# Antibody recognition of 8-oxo-dGTP diphosphatase

A protein surface that mixes charged groups, exposed backbone and nonpolar side chains poses a problem of compensation. A binder gains by covering the nonpolar atoms, but the polar groups it strips of water need new partners. The site considered here, on 8-oxo-dGTP diphosphatase from a bacterium of the Terrabacteria group, presented such a mixture across loops, strands and helices.

Target sequence: MKAINVVGAVIQNEQGEILCALRSSTMSMPNLWEFPGGKIKEGEAPEEALVREIQEELGCRLQVGELVANIVHEYPTIKVRLLTYHAKIIEGEPKALEHAELRWVSKDHLTSIEWAPADLPTVARVVE

Starting antibody Fv: VH: QVQLVQSGAEVKKPGSSVKVSCKASGYTFTDSSINWVRQAPGQGLEYLGIILVKRDDKNYNEKFKGRVTITADKSTSTAYMELSSLRSEDTAVYYCARHLLLIKGPGENTEVWGQGTMVTVSS VL: DVVMTQSPLSLPVTLGQPASISCRSSQSLVDELNPGLVYWFQQRPGQSPRRLIYQTSNRASGVPDRFSGSGSGTDFTLKISRVEAEDVGVYYCMQRFVSPYTFGQGTKLEIK

In silico complex, binder last:
């Protein structure tokens, strides 16, 4: 069974808001919200992958914190693992380099946006 | 109450253009996308395109590339769809539909449709 | 473009009986992280469409629990556990996995 490992960042600012990224109209599943992140490369640590992906997607430097969720989906031929982490931006301002929009959303309103399905378990953990 | 109110029915000649308006009320217009869908008489639904209002981010169905233009006026909370080079097969009811990009609470209606605008293209 | 094929196109049902509508996509509507992204709409006679199901299996606000959605990959289903008179209308599936969004042809549900 083939396995794919993916990371996502729950980025919080000093006001306690969470950075949400709107998938662009040219991506698959367009116009759904997600936590920014991407696939872990072979030989790459999850935190290392997250720092790299955030630099690529947002143009800023990330400090990775505690694990939020470790979610496994098993499909007939493939196993997908999503690891999400608390995080803070320590350098730079986030820019929508690949996404249609970035938005800081209060925790009380996280369930107020339409998420890509894979991110729903992490959202549930964040709003607990 | 959340509403999308569309402009009235139009009769157009082939080769002309039509611009349908969709006025939003009862919510923050910039928190939404506006989608445009049409339905020819007795036929199914066909997607035209979308605008993400806040950043004016647009995507069109390639079938209509070059003929459809979708815009939004934030000051009037109104979206527009313009279809040019009209043909008889463009005769349809045109709908706008709002999707909230930010929902204020549980059970909030995230999708609201306009009443439709009949556009008839005939010589 | 992704083609969405519904069956049946006409669905006469006796009041109180179940109904099932199939929707098949011309390509897989999942990626490694996400199950299918199919939406179901109902259009009652003389009305604008309304969303019943989003993201394959979630009921929209105000939709009765007799409506359910399921599926993955290329095969998706809308079920009505017990058809009521108010359920008369045309039902459309729509994929939201790739642009442009595309609808199935519609299934006309009638009470026989």
């Amino acid at each position: 069974m083939k396995a794919i490992n993916v990371v996502g960042a729950v980025i919080q600012n000093e006001q306690g808001e969470i950075l949400c990224a709107l998938r662009s109209s040219t991506m698959s599943m367009p116009n759904l919200w997600e936590f920014p992140g991407g696939k872990i490369k072979e030989g790459e640590a999850p935190e290392e992958a997250l720092v790299r992906e955030i630099q690529e997607e947002l143009g800023c430097r990330l400090q990775v914190g505690e694990l939020v969720a470790n979610i496994v989906h098993e499909y007939p031929t493939i196993k997908v693992r999503l690891l999400t982490y608390h995080a803070k931006i320590i350098e730079g301002e986030p820019k929508a380099l690949e996404h249609a929009e970035l938005r800081w959303v209060s925790k009380d309103h996280l369930t107020s946006i339409e998420w890509a399905p894979a991110d729903l378990p992490t959202v549930a953990r964040v709003v607990e | 109450q959340v509403q999308l109110v569309q402009s009235g029915a139009e009769v157009k000649k082939p080769g002309s253009s039509v611009k349908v308006s969709c006025k939003a009320s009862g919510y923050t217009f910039t928190d939404s996308s506006i989608n445009w869908v049409r339905q020819a008489p007795g036929q199914g639904l066909e997607y035209l395109g979308i605008i993400l209002v806040k950043r004016d981010d647009k995507n069109y169905n390639e079938k209509f590339k070059g003929r459809v233009t979708i815009t939004a006026d934030k000051s009037t909370s109104t979206a527009y769809m313009e279809l040019s080079s009209l043909r008889s097969e463009d005769t349809a009811v045109y709908y706008c539909a709002r999707h909230l990009l930010l929902i204020k609470g549980p059970g909030e209606n995230t999708e609201v449709w306009g009443q439709g605008t009949m556009v008839t293209v005939s010589s | 473009d992704v083609v969405m094929t519904q069956s049946p196109l006409s669905l006469p049902v006796t009041l109180g009986q179940p109904a099932s509508i199939s929707c098949r996509s011309s390509q897989s509507l999942v990626d490694e992280l996400n199950p299918g992204l199919v939406y179901w709409f109902q259009q009652r006679p003389g009305q604008s469409p309304r969303r019943l199901i989003y993201q394959t299996s979630n009921r929209a606000s105000g939709v009765p629990d007799r409506f359910s959605g399921s599926g993955s990959g290329t095969d998706f289903t809308l079920k009505i556990s017990r058809v009521e008179a108010e359920d008369v209308g045309v039902y459309y599936c729509m994929q939201r996995f790739v642009s442009p969004y595309t609808f199935g042809q519609g299934t006309k549900l009638e009470i026989k």

Every structure and binding outcome described here was computationally predicted, not measured. Antibody residues are marked HC (heavy chain) or LC (light chain), and unmarked residues belong to the target. Numbering runs sequentially along each chain. Each design carried one replacement and was compared with the baseline, the best design up to that point.

## LC R96I

Isoleucine at this CDR-L3 position came out behind in the prediction. It exchanged a long, positively charged side chain for a branched hydrocarbon. Neither this design nor the starting antibody could be placed reliably on the target, so contacts could not explain the difference.

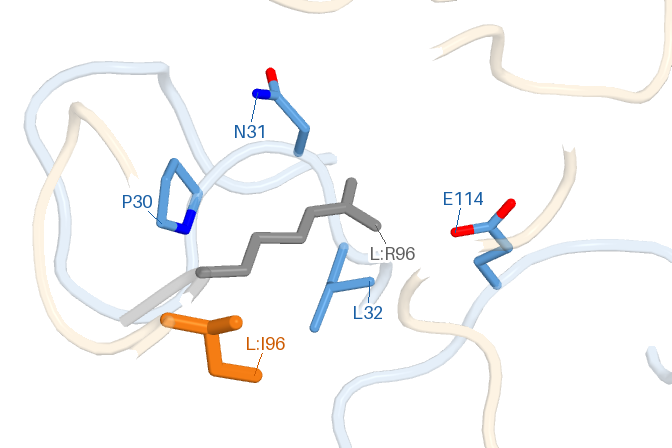
LC R96I near target P30, N31, L32 and E114, with the old side chain in gray, the new one in orange and target residues in blue. Each close-up shows one of several predicted models, with close polar atoms joined by dashes; some don't hold up in repeat predictions, and the text doesn't count them.

## HC L102F

This CDR-H3 replacement was expected to enhance affinity and became the baseline. Whereas the leucine design had no dependable binding geometry, phenylalanine settled against target R103, V105, H109 and I113. These residues offer aliphatic surfaces and a histidine ring, which plausibly suited a broad aromatic side chain.

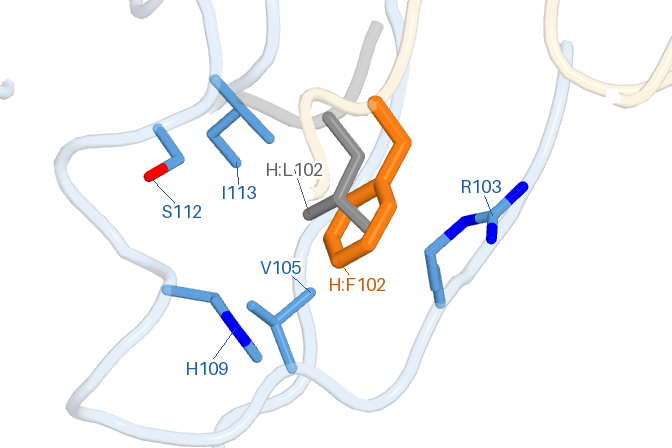
HC L102F with target R103, V105, H109, S112 and I113.

## HC F102P

Proline at the same position was predicted to be deleterious, and phenylalanine stayed. The ring's packing gave way to a glancing contact with target L120, and the antibody shifted. Salt bridges from HC D31 to R103 and from HC K54 to E101 disappeared. New contacts, including a hydrogen bond from HC S33 to E114, apparently fell short of compensating.

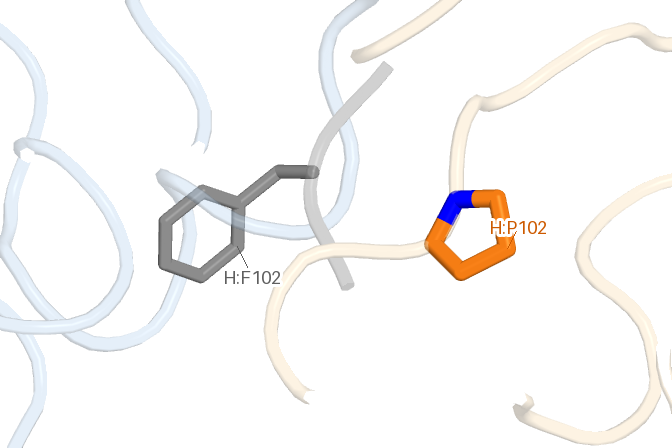
HC F102P, with the old binder superimposed on the new pose and no target residue near enough to draw.

## HC I103P

One residue further along, proline came out far ahead in the prediction and was carried forward. Isoleucine had rested against target S112 and shared a backbone-to-backbone hydrogen bond with it. Proline contacted both S112 and I113, and its backbone accepted a hydrogen bond from H109, although HC K58 lost its backbone bond to S25. Because proline restricts backbone rotation, it may have held the loop in a shape that fitted this patch.

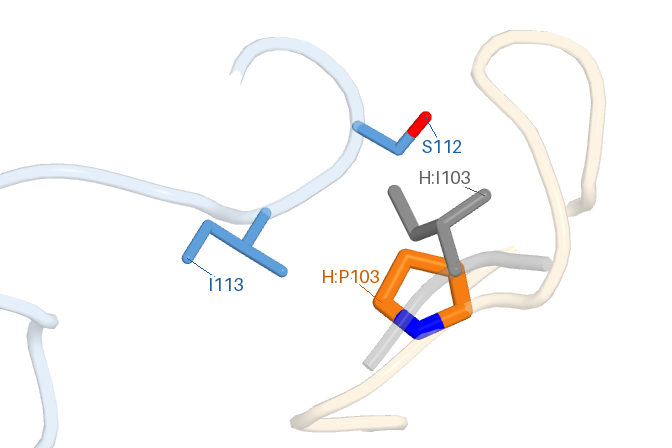
HC I103P beside target S112 and I113.

## LC R96L

Leucine was expected to reduce affinity sharply and was not kept. In the baseline, arginine formed a salt bridge with target E114 and a hydrogen bond to the backbone of N31. A leucine side chain can make neither, and the complex no longer had a reliable arrangement. Together with the isoleucine result, this suggested that a bulky hydrocarbon was ill suited to these polar surroundings.

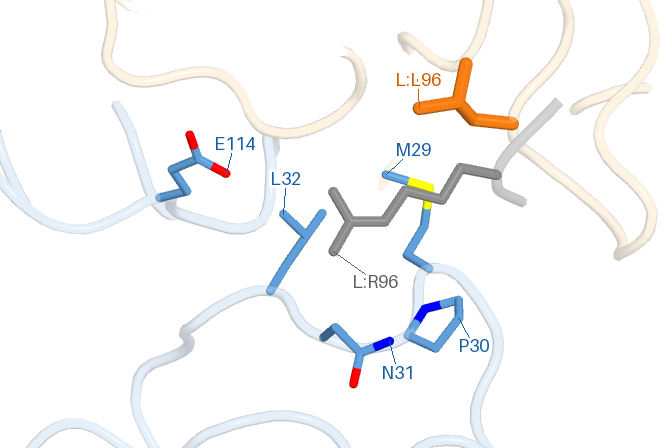
LC R96L with target M29, P30, N31, L32 and E114.

## LC L33Y

This CDR-L1 replacement was predicted to be neutral, leaving the baseline unchanged. Tyrosine preserved leucine's packing against target V6 and V80. Its backbone also formed a hydrogen bond to Y75, and HC K58 regained its bond to S25, without net advantage. The valines seemed to be served adequately by either side chain.

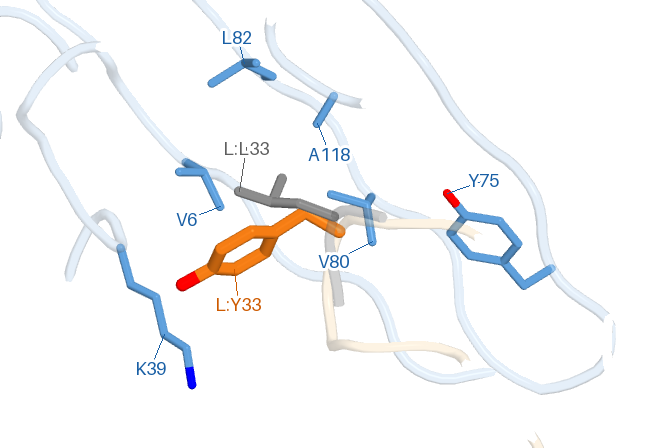
LC L33Y among target V6, K39, Y75, V80, L82 and A118.

## HC D57S

Serine in this CDR-H2 position came out level in the prediction, so aspartate remained. Aspartate had touched target A100 and hydrogen-bonded to both the backbone and side chain of S25, whereas serine held no consistent contact. Gains elsewhere may have offset the loss, as LC F97 met S28 and LC Y101 bonded to N31.

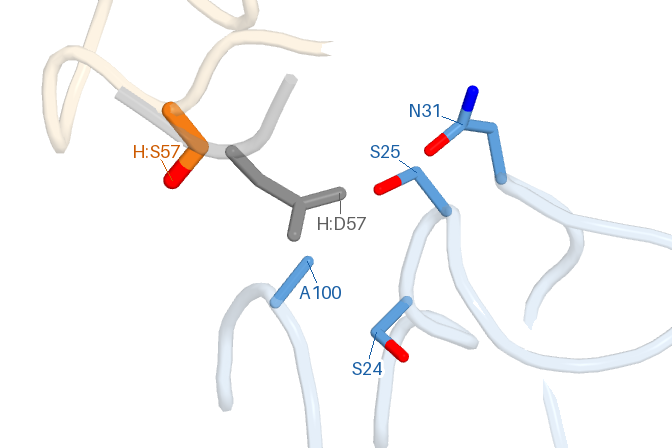
HC D57S with target S24, S25, N31 and A100.

## HC D57E

Lengthening the acidic side chain was expected to leave affinity about the same, and the replacement was not adopted. Glutamate retained the hydrogen bonds to target S25 while lying against S24 and S25 instead of A100. The loop appeared able to accommodate a carboxylate at either reach.

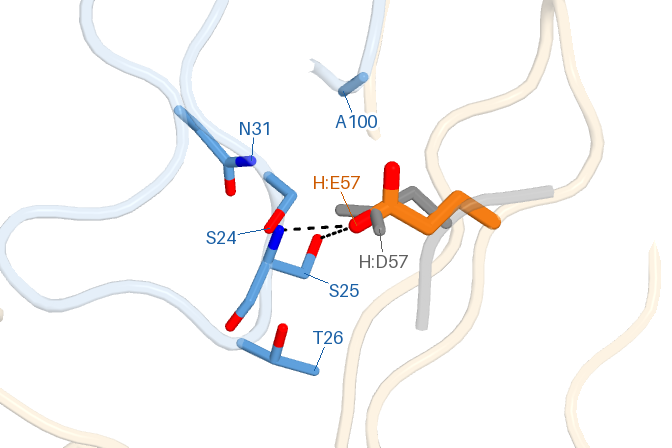
HC D57E with target S24, S25, T26, N31 and A100.

## HC P106S

Removing this CDR-H3 proline was predicted to be neutral, and the baseline stood. Proline had only grazed target S112, while serine bonded to it through the antibody backbone. The bond may have been worth little in competition with water, or been offset by greater loop flexibility.

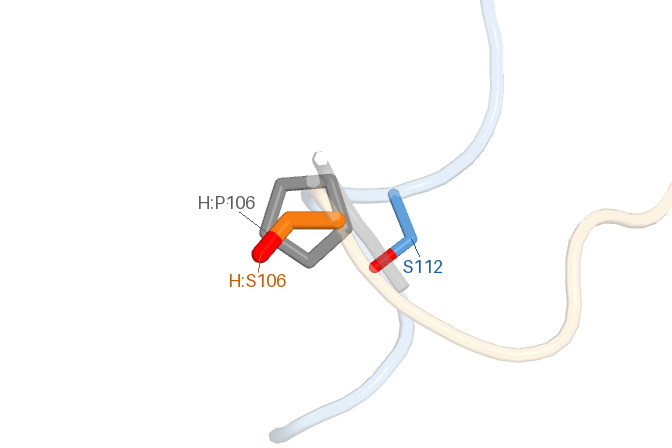
HC P106S beside target S112.

## LC R96N

Asparagine was predicted to be beneficial and entered the baseline. Arginine's links to target E114 and N31 gave way to a backbone-to-backbone hydrogen bond with M29. Elsewhere, HC S33 gained a hydrogen bond to N31, and HC L52 and HC D57 packed against S25. In exchange, HC L52 left N31, LC L33 left V80, and LC Y39 lost its bond to E114.

The salt bridge was therefore dispensable. A compact polar residue may have let the backbones meet while remaining compatible with surroundings that disfavored leucine and isoleucine.

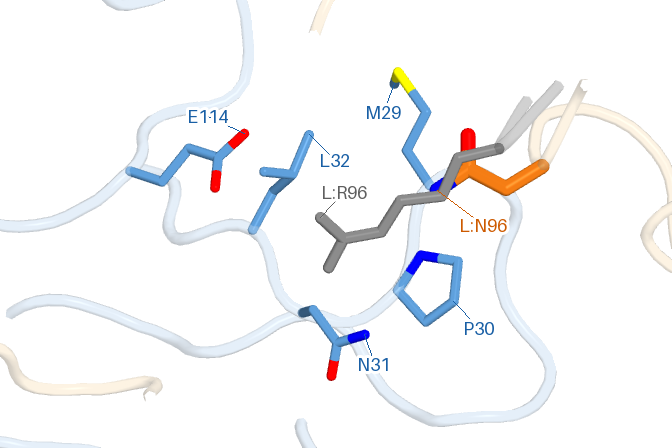
LC R96N with target M29, P30, N31, L32 and E114.

## HC K58H

Histidine came out even with lysine in the prediction and was not retained. Both residues hydrogen-bonded to target S25 through their own backbone, which probably explained why the choice of side chain mattered little.

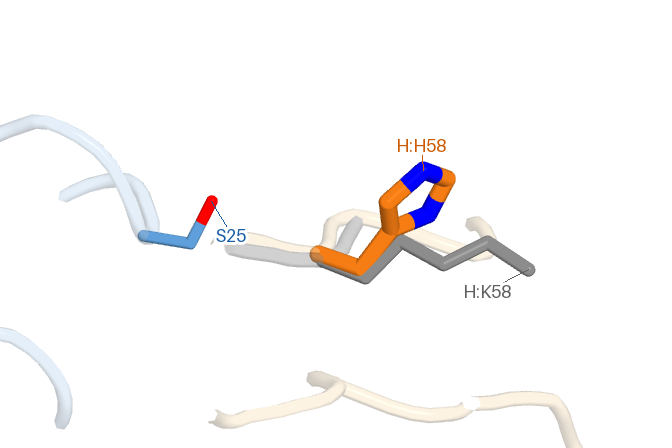
HC K58H beside target S25.

## LC N34I

This CDR-L1 replacement was expected to reduce affinity, so asparagine stayed. It had lain against target M29 and P117 and hydrogen-bonded to the backbone of A118. Isoleucine kept only the M29 contact, and LC P35 also lost its packing against P117, although LC Q55 now reached that residue. The amide's hydrogen bond may have helped position the surrounding loop.

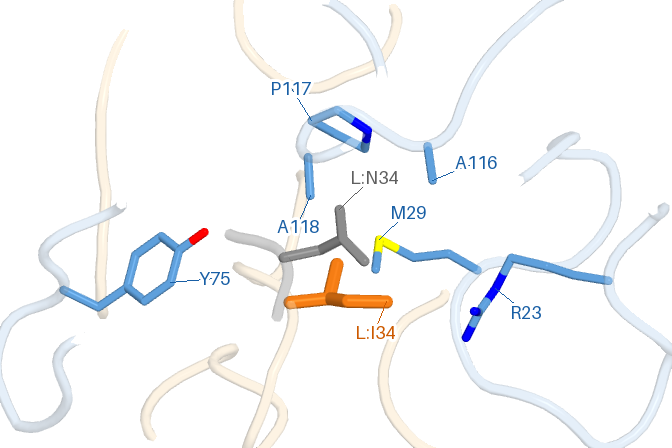
LC N34I among target R23, M29, Y75, A116, P117 and A118.

## HC F102E

Glutamate was predicted to be strongly deleterious and was discarded. It left the R103, V105, H109 and I113 patch occupied by phenylalanine, instead touching and hydrogen-bonding to target N31. Hydrogen bonds were also lost from HC R55 to the backbone of target H99, from HC H99 to E114, and from HC P103 to H109. Burying a carboxylate in the patch was probably too costly, and the wider losses suggested that the ring had anchored its neighbors.

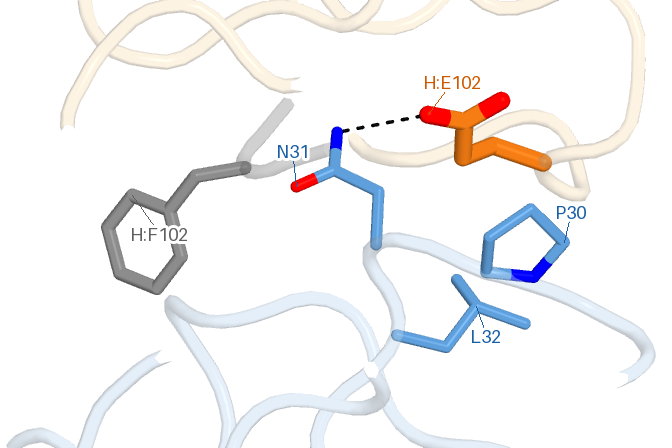
HC F102E near target P30, N31 and L32, with the old binder superimposed on the new pose.

## HC H99Y

Tyrosine at this CDR-H3 position was expected to have little effect on affinity, and histidine remained. Both rings contacted target N31 and donated a hydrogen bond to E114. Tyrosine added some packing against E114 but appeared to do essentially the same chemical job.

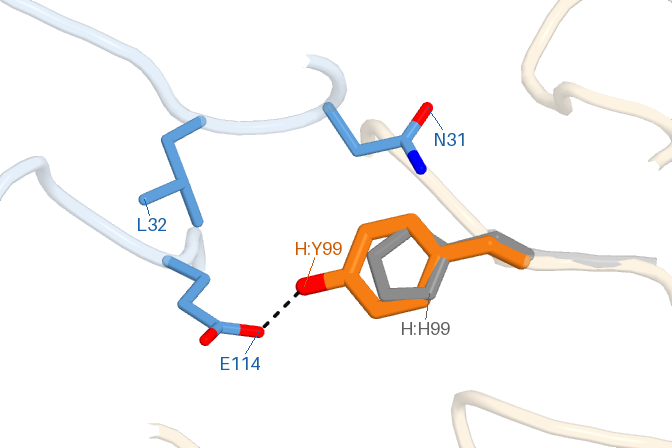
HC H99Y with target N31, L32 and E114.

## HC D57N

The amide came out behind the acid in the prediction and was not kept. Asparagine maintained a hydrogen bond to target S25 but lost the bond to its backbone, along with packing against S24, S25 and A100. HC N59 also lost its bond to the S25 backbone and its contact with T26, while the HC K104 backbone gained a bond to H109.

Loss of charge alone was an unconvincing explanation, because serine had been tolerated, albeit in an earlier baseline. Disturbance of the neighboring CDR-H2 contacts seemed more likely.

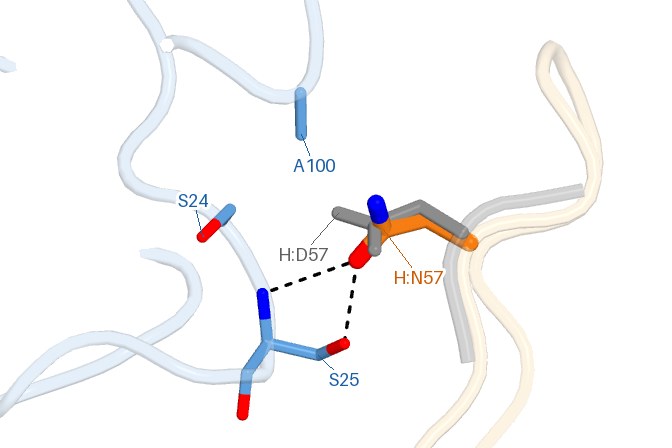
HC D57N with target S24, S25 and A100.

## HC K104R

Exchanging these basic CDR-H3 residues was predicted to be neutral, and lysine stayed. Each merely brushed target H109, so arginine's greater capacity for hydrogen bonding apparently went unused.

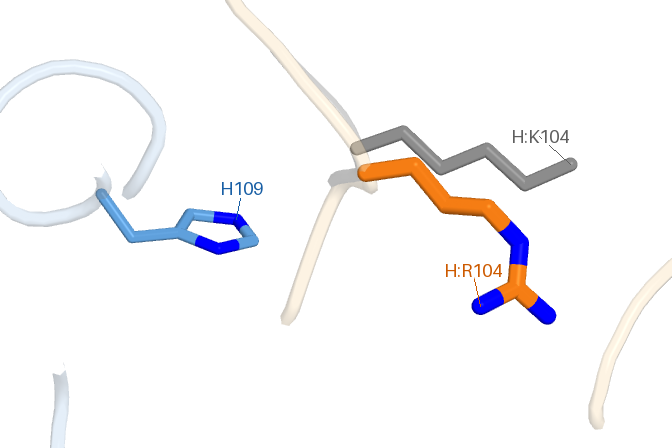
HC K104R beside target H109.

## The resulting antibody

The best design combined HC L102F + HC I103P + LC R96N. It came out far ahead of the starting antibody in the prediction, with a confidently modelled interface.

Final sequences: VH: QVQLVQSGAEVKKPGSSVKVSCKASGYTFTDSSINWVRQAPGQGLEYLGIILVKRDDKNYNEKFKGRVTITADKSTSTAYMELSSLRSEDTAVYYCARHLLFPKGPGENTEVWGQGTMVTVSS VL: DVVMTQSPLSLPVTLGQPASISCRSSQSLVDELNPGLVYWFQQRPGQSPRRLIYQTSNRASGVPDRFSGSGSGTDFTLKISRVEAEDVGVYYCMQNFVSPYTFGQGTKLEIK

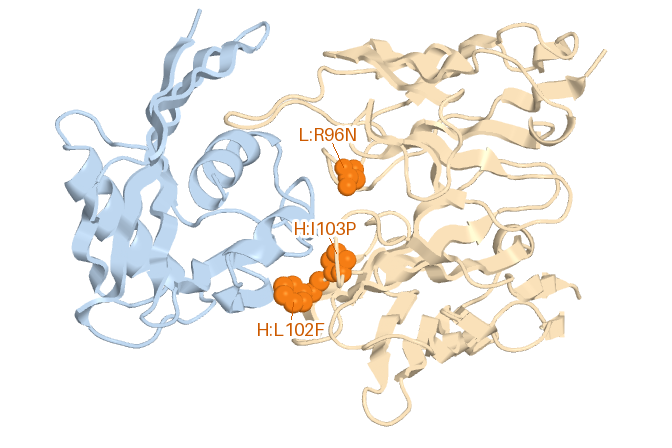
The whole final complex, with the target in pale blue, the antibody in pale orange and side chains that differ from the start as orange spheres.

## What this surface asked of a binder

The predictions favored an aromatic anchor, phenylalanine at HC 102, against target R103, V105, H109 and I113, followed by proline at HC 103 against S112 and I113. Beside the target's loops, they favored compact polar residues: asparagine at LC 96, pairing backbones with M29, and asparagine at LC 34, bonding to the backbone of A118.

Supporting positions allowed more latitude. Histidine or tyrosine at HC 99 supplied a donor for E114, and either acid at HC 57 engaged S25, with serine also tolerated. The replacements tried at LC 33, HC 58, HC 104 and HC 106 offered no predicted gain, even when they added a contact.

The choices to avoid, according to the predictions, were proline or glutamate at HC 102, leucine or isoleucine at LC 96, isoleucine at LC 34 and asparagine at HC 57.